User: What surface of the target does this binder cover?

Expert: The target is a DUF1249 domain-containing protein from an unclassified member of the Xanthomonadaceae. The 77-residue minibinder covers a patch of helices and neighbouring strands, where hydrophobic side chains lie among charged ones. Every structure and binding outcome here is computed, not measured.

User: These are the sequences.

Target: MSAVLSRIERLPRLSRLGWLMGLYAENHRKLERLLSPASLAEGRYLCAPAGRLPLRLEIICQHRFTTELALNYEMRDAAAAHSLPDPAAHIRCYHDARQAEATHFHVSRRWQDVLGLAPSPQVMLDHRLRMNTFLSKWLDYLHEQGYGRQALQAIPAKVLPKG

Starting binder: MSEKEKEKKAKEVPKKAQEAIEKVENPEKSGDPKELLKELVDLLVELLKLEDPESNATVDFLFIKLGNAIVKVKEKL

Computed backbone of the complex, before any changes:
């Protein structure tokens, strides 16, 4: 009985897993509405609605059914950053699954620095939930503030120094 | 777990996960749904134990495919 209960308690909660799968689908939909990432060539872009912080977008990789991208605000002076951390997200879109995941966030360091050594499967699942919930809220904010494809401008490659 | 044992599981778990996901997509091959659900959940747990926290695109996609498969099979129960 004790060994069976210990095994069951080490498994992730399936309801939270279902929640996460739905959140990935919601984030894909929000990204499509905001940026339509699959239709953008690889490269760097700037989205700067009037009166708002410029948002940088990098389309890192375009594959047949996936897009890998990064979103972050353009660099700000330290005084402007005092009240809130600047979000920065690395995102993979799986277009055949219509799901997108945040894989890294600026406000989240390595999961070992946040979660400790050898976290349980449930702790790892909860960490994924936290990151992607933050992405969902950030995408809503960006939409509400007028960010989107209409304000997006490509940054020519020859302007950016190589390596 | 030893380094060699970790390397062996890192090769086996993704292959078994893909095979189990294919069972969900082909119900005539799947057998008992309760046993399939248990298999999928066990594989998800093993996949999470193998993950590099810096993210691995292949493993991250398998996690999503496994998660979707688990939700789908659970809805049938």
């Amino acid at each position: 009985m004790s060994a069976v209960l210990s095994r069951i308690e080490r498994l992730p909660r399936l309801s939270r897993l279902g929640w996460l799968m739905g959140l990935y689908a919601e984030n894909h939909r929000k990204l499509e509405r905001l940026l339509s990432p699959a239709s953008l060539a690889e490269g760097r872009y700037l989205c700067a609605p009037a009166g708002r912080l410029p948002l940088r977008l990098e389309i890192i990789c375009q594959h047949r059914f996936t897009t890998e991208l990064a979103l972050n605000y353009e660099m700000r002076d330290a005084a402007a950053a005092h009240s809130l951390p600047d979000p920065a997200a690395h995102i993979r879109c799986y277009h055949d699954a219509r799901q997108a995941e945040a894989t890294h966030f600026h406000v989240s360091r390595r999961w070992q620095d946040v979660l400790g050594l050898a976290p349980s499967p449930q702790v790892m699942l909860d960490h994924r939930l936290r990151m992607n919930t933050f992405l969902s809220k950030w995408l809503d904010y960006l939409h509400e503030q007028g960010y989107g494809r209409q304000a997006l401008q490509a940054i020519p490659a020859k302007v950016l120094p190589k390596g | 777990m030893s380094e060699k044992e970790k390397e062996k599981k890192a090769k086996e778990v993704p292959k078994k996960a893909q095979e189990a996901i294919e069972k969900v997509e082909n119900p005539e091959k799947s057998g008992d749904p309760k046993e399939l659900l248990k298999e999928l959940v066990d594989l998800l747990v093993e996949l999470l134990k193998l993950e590099d926290p810096e993210s691995n695109a292949t493993v991250d996609f398998l996690f999503i495919k496994l998660g979707n498969a688990i939700v789908k099979v659970k809805e049938k129960l």

Each round mutates the template, the best binder up to that point. What do Glu54Asp and Asn68Gly do?

Expert: Predicted binding is weaker, so the starting design remains the template. Binder residue 54, in the loop between helices 2 and 3, loses a faint contact with the target's Trp111. On helix 3, glycine gives up Asn68's hydrogen bond to target Gln99 and only grazes Met21. That bond may matter, but the two mutations can't be separated.

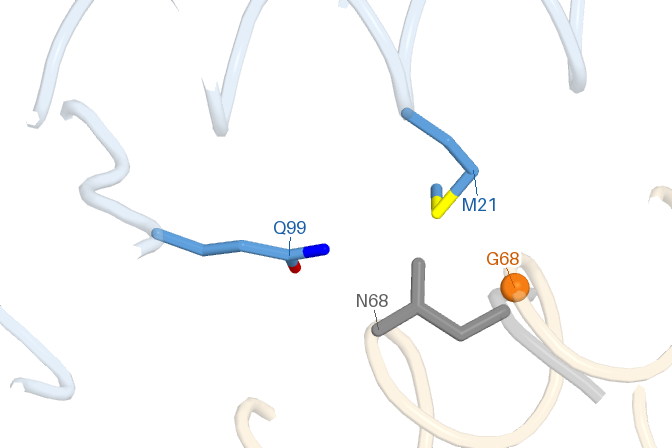
Asn68Gly near Met21 and Gln99, with the old side chain gray, the new one orange and target residues blue. Here and below, any dashes link polar atoms that lie close in one sampled model; the text counts only contacts that most of the models share.

User: What about Lys49Leu, on helix 2?

Expert: It is expected to hurt badly and is dropped. Lys49 lies near the target's Arg10, so leucine should remove a repulsion, yet the model can no longer place the binder reliably. The contacts don't explain this.

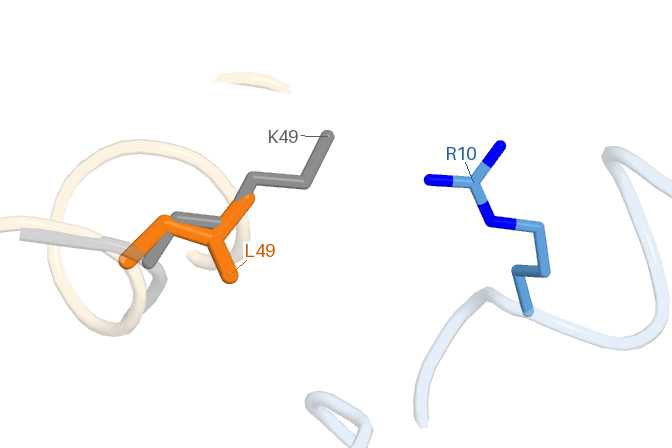
Lys49Leu beside target Arg10.

User: And Asp60Gly, on helix 3?

Expert: This is predicted to be helpful and enters the template. Asp60 forms salt bridges with target Arg92 and Arg128 but also presses against the like-charged Glu101. Glycine just brushes Tyr94 and Glu101, and the binder's Pro53 gains a backbone hydrogen bond to Arg92. Relief from crowding and repulsion probably outweighs the lost bridges.

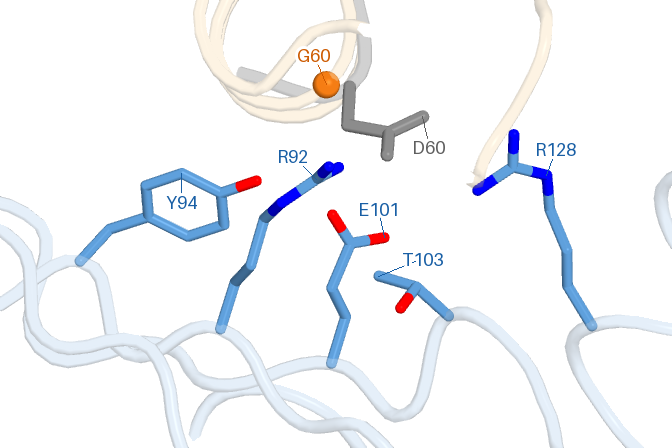
Asp60Gly among target Arg92, Tyr94, Glu101 and Arg128.

User: How do Ile64Tyr and Ile70Thr fare together?

Expert: The binder is far less likely to bind, by the model, and the template stands. On helix 3, Ile64 rests against target Tyr24 and Tyr94, and Ile70 against Leu14 and Leu17. The variant has no dependable placement. Tyrosine may be too bulky, threonine too polar, or both.

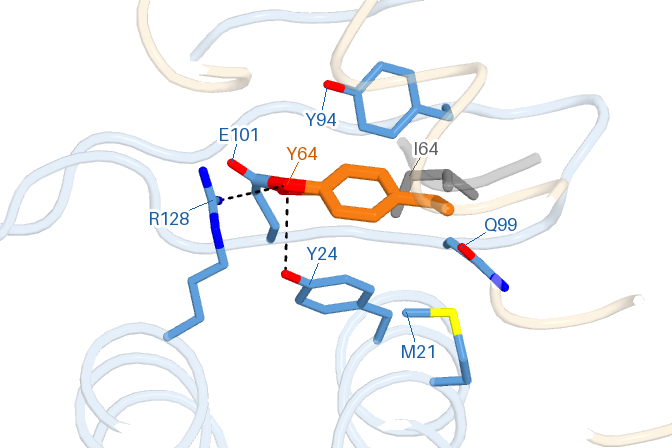
Ile64Tyr near target Met21, Tyr24 and Tyr94.

User: What happens with Val45Phe, on helix 2?

Expert: It is predicted to be harmful and isn't kept. Phenylalanine retains valine's contact with target Pro121 and reaches Arg13. Elsewhere, binder Phe63 and Val71 pick up Leu125 and Met21, while Ile70 loses Leu14. The large ring may shift how the helices sit.

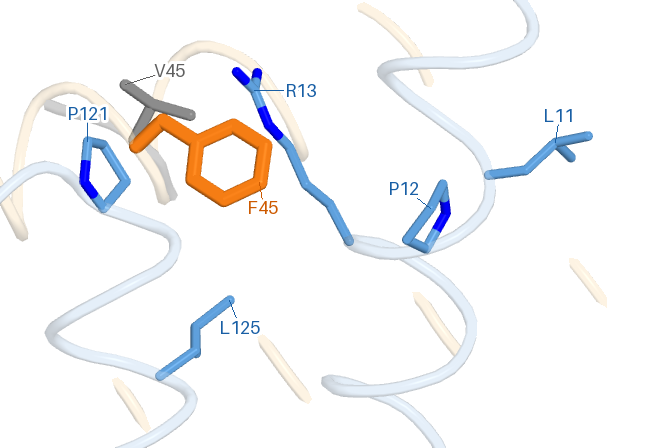
Val45Phe near target Arg13 and Pro121.

User: Glu51Ser with Ile64Glu?

Expert: Predicted binding is much weaker, so neither stays. Glu51, on helix 2, has no stable target contact in this template, whereas Ile64 lies against the target's Tyr24 and Tyr94. No convincing complex emerges. Burying a charge there is the likelier cause, though it isn't tested alone.

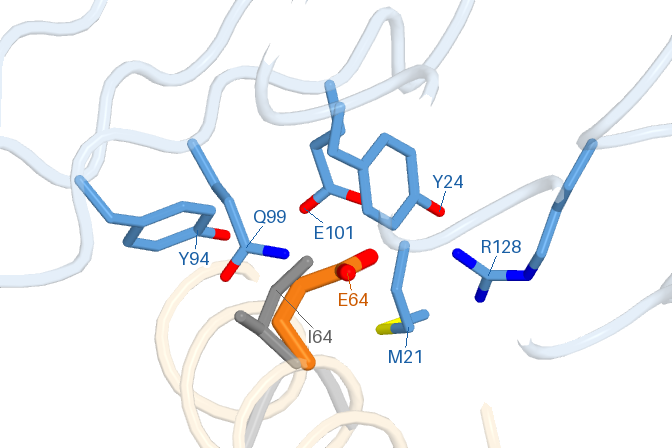
Ile64Glu near target Tyr24, Tyr94 and Glu101.

User: What about Val45Thr, Glu54Gln, Ile64Ala and Lys74Arg?

Expert: The set is expected to hurt greatly and is discarded. In the template, Val45 touches target Pro121, Glu54 touches His104, Ile64 meets the tyrosines, and Lys74 on helix 3 lies against Leu14. The variant's position is uncertain. Threonine and alanine reduce the hydrophobic surface, a plausible but unisolated cause.

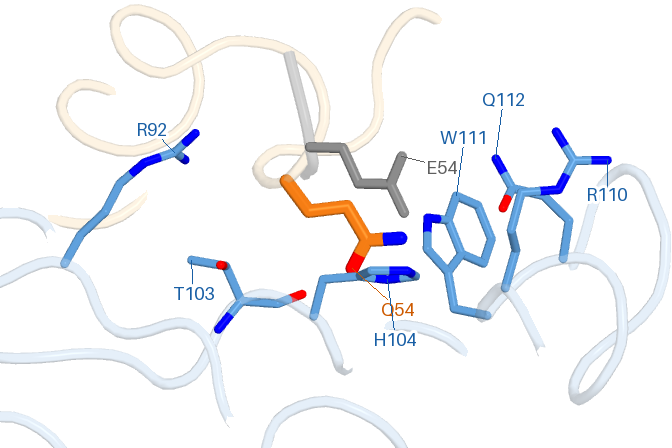
Glu54Gln near target Thr103, His104 and Trp111.

User: And Leu37Trp with Ala57Pro?

Expert: They are predicted to be very harmful, leaving the template unchanged. Leu37 on helix 2 skims target Leu14, and Ala57 on helix 3 sits against Arg92. The model finds no trustworthy fit afterwards. Tryptophan could crowd its neighbours, or proline could distort the backbone.

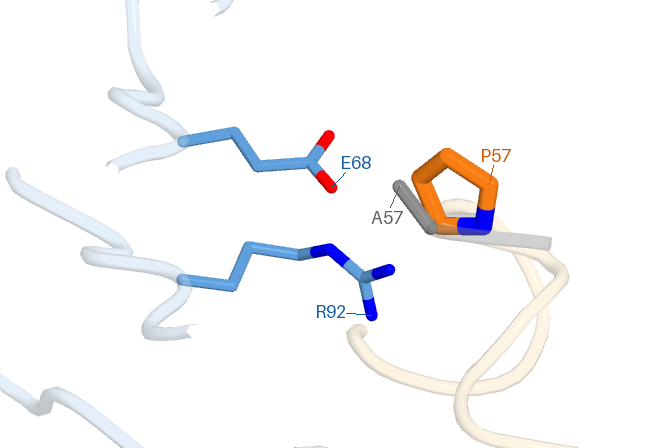
Ala57Pro near target Glu68 and Arg92.

User: What does Glu35Pro do on helix 2?

Expert: It is predicted to be harmless but brings no gain, so it isn't adopted. Neither residue makes lasting contact with the target. Position 35 is near the start of its helix, where proline is often tolerated.

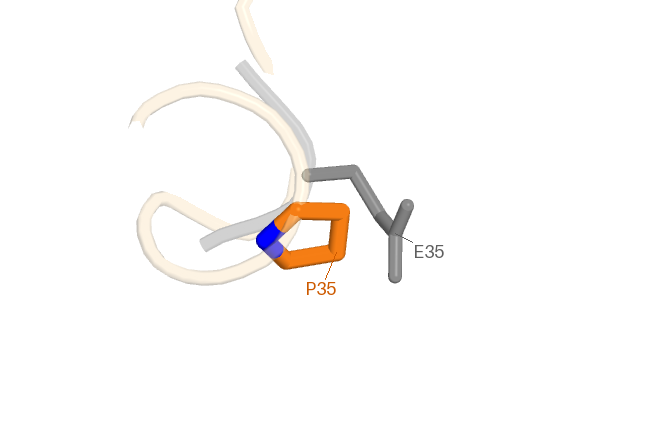
Glu35Pro, with no target residue close enough to draw.

User: How about Leu44Gln and Ser55Met?

Expert: By the model, binding becomes far less likely, and both are set aside. Leu44 on helix 2 covers target Leu17, while Ser55 in the loop lightly touches Arg92. The variant can't be positioned with confidence. Polar glutamine probably suits Leu17 poorly, though the larger methionine may contribute.

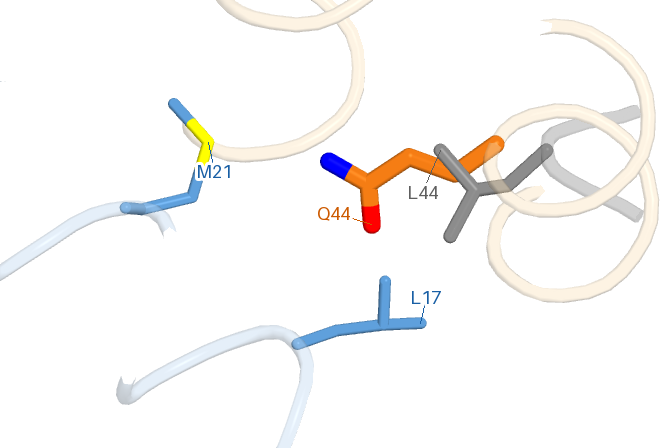
Leu44Gln beside target Leu17 and Met21.

User: Leu48Met with Lys65His?

Expert: Predicted binding is stronger, and both join the template. On helix 2, flexible methionine keeps leucine's contact with target Pro121 and extends to Met124. On helix 3, histidine forms a hydrogen bond to target Asp96, where lysine had no regular partner. Binder Ala57 loses its contact with Arg92. Either mutation could account for the gain.

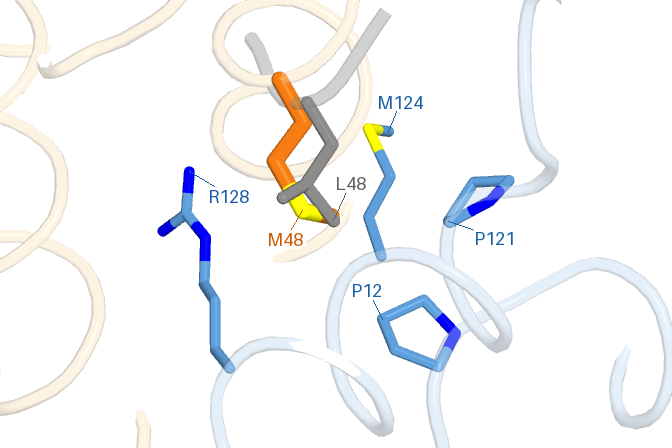
Leu48Met near target Pro121 and Met124.

User: What about Met48Ile, Glu54Tyr, Phe61Leu and Ile70Thr?

Expert: Together they are expected to hurt severely and aren't carried forward. They replace Met48 against target Pro121 and Met124, Glu54 with its hydrogen bond to His104, Phe61 on helix 3 against Tyr94, and Ile70 against Leu14 and Leu17. With so much changed and no reliable complex, no single mutation can be blamed.

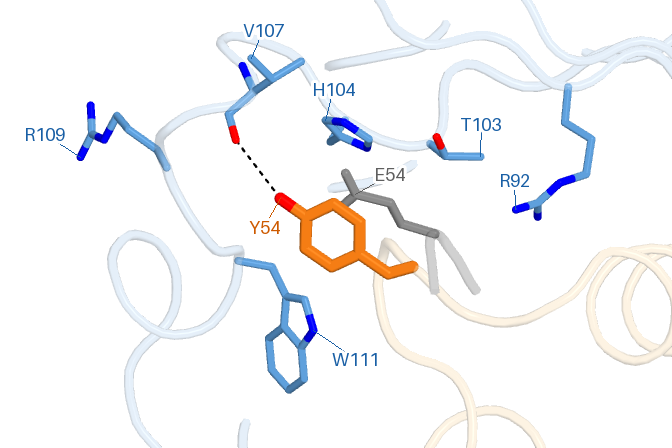
Glu54Tyr near target Thr103 and His104.

User: And Gly60Leu?

Expert: Predicted binding is far weaker, so glycine stays. It makes only glancing contact with target Arg92 and Tyr94, and with leucine the model can't settle on an arrangement. Since glycine also outperforms aspartate, this spot probably has little room for a side chain.

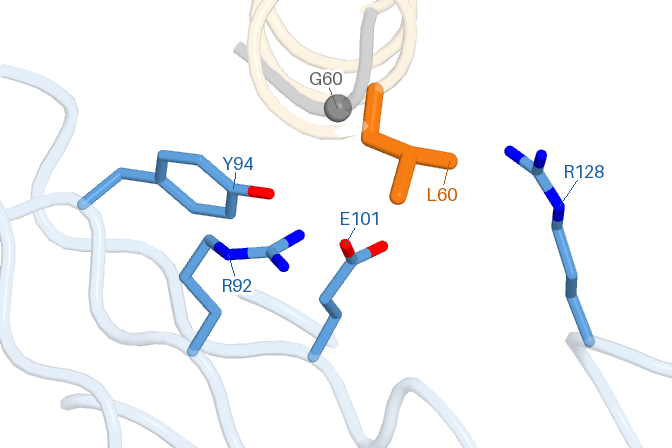
Gly60Leu among target Arg92, Tyr94, Glu101 and Arg128.

User: How do Val41Ile, Asp52Tyr, Glu54Arg and Phe61Tyr turn out?

Expert: The binder is more likely to bind, by the model, and the template takes all four. Ile41 on helix 2 keeps valine's contact with target Leu14. In the loop, Tyr52 trades aspartate's contact with Trp111 for Leu115, Pro119 and Met124, plus a hydrogen bond to the Gly116 backbone. Arg54 lets go of Thr103 and His104. Tyr61 still meets Tyr94 and adds a hydrogen bond to Asp96.

Elsewhere, binder Ser55 replaces Pro53 in bonding to Arg92, and Glu51 gains a salt bridge to Arg128 while nearing the like-charged Glu101. The new tyrosines, each offering a ring and a hydroxyl, are plausible contributors, but neither is tested alone.

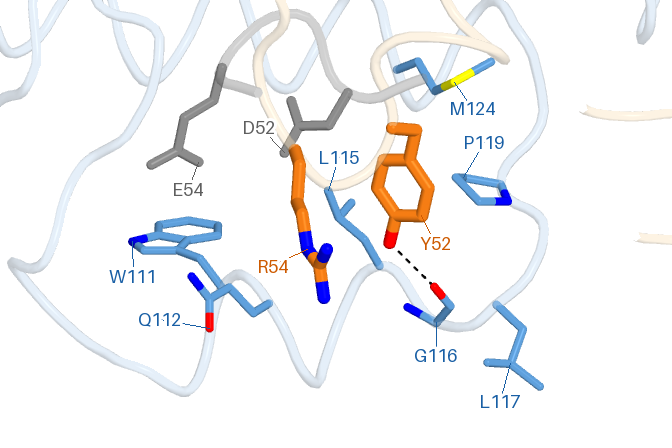
Asp52Tyr and Glu54Arg with target Trp111, Leu115, Gly116, Pro119 and Met124.

User: What about Val71Leu, on helix 3?

Expert: Predicted binding is about the same, and the template keeps valine. Leucine turns light contacts with target Gly18 and Met21 into closer ones, apparently without benefit.

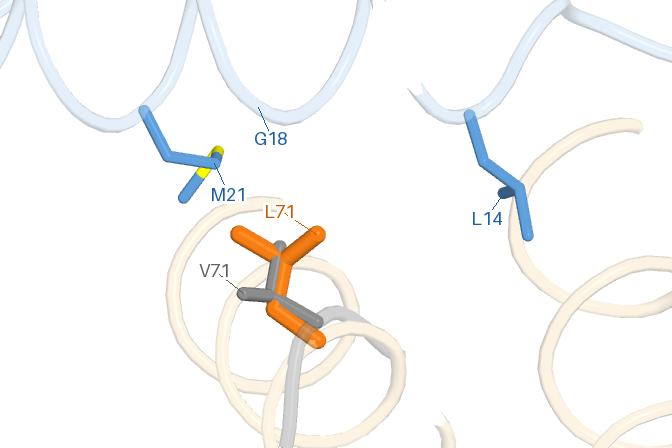
Val71Leu near target Gly18 and Met21.

User: And Ile64Val?

Expert: It is predicted to be harmless, with no advantage, so isoleucine remains. Valine loses target Met21 and picks up Gln99 while holding Tyr24 and Tyr94. A slightly smaller branched hydrophobe seems sufficient.

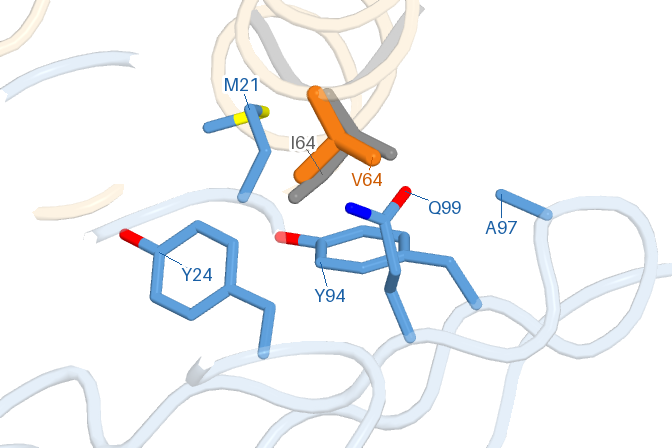
Ile64Val among target Met21, Tyr24, Tyr94 and Gln99.

User: Which design is best overall?

Expert: The template carrying Val41Ile, Leu48Met, Asp52Tyr, Glu54Arg, Asp60Gly, Phe61Tyr and Lys65His. Its predicted binding is much stronger than the starting design's, and its interface is modelled with confidence.

Final binder: MSEKEKEKKAKEVPKKAQEAIEKVENPEKSGDPKELLKELIDLLVELMKLEYPRSNATVGYLFIHLGNAIVKVKEKL

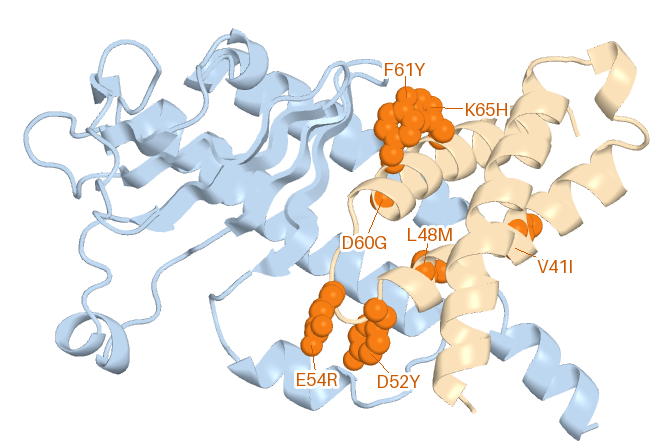
The final complex, with the target pale blue, the binder pale orange and side chains that differ from the start as orange spheres.

User: So what does this target want from a binder?

Expert: The predictions favor a hydrophobic centre: binder Ile41, Leu44 and Ile70 over target Leu14 and Leu17, Val45 and Met48 at Pro121, Phe63 at Leu20, and isoleucine or valine at 64 against Tyr24 and Tyr94. Around it they favor hydrogen bonders, with Tyr61 and His65 facing target Asp96, Asn68 facing Gln99, and Tyr52 reaching the Gly116 backbone, although these are only tested in combinations. At binder position 60 they favor glycine, even at the cost of salt bridges.

They disfavor aspartate or leucine at 60, phenylalanine at 45 and leucine in place of Lys49. Polar substitutions at 44, 64 and 70 also look risky, though each comes with other mutations.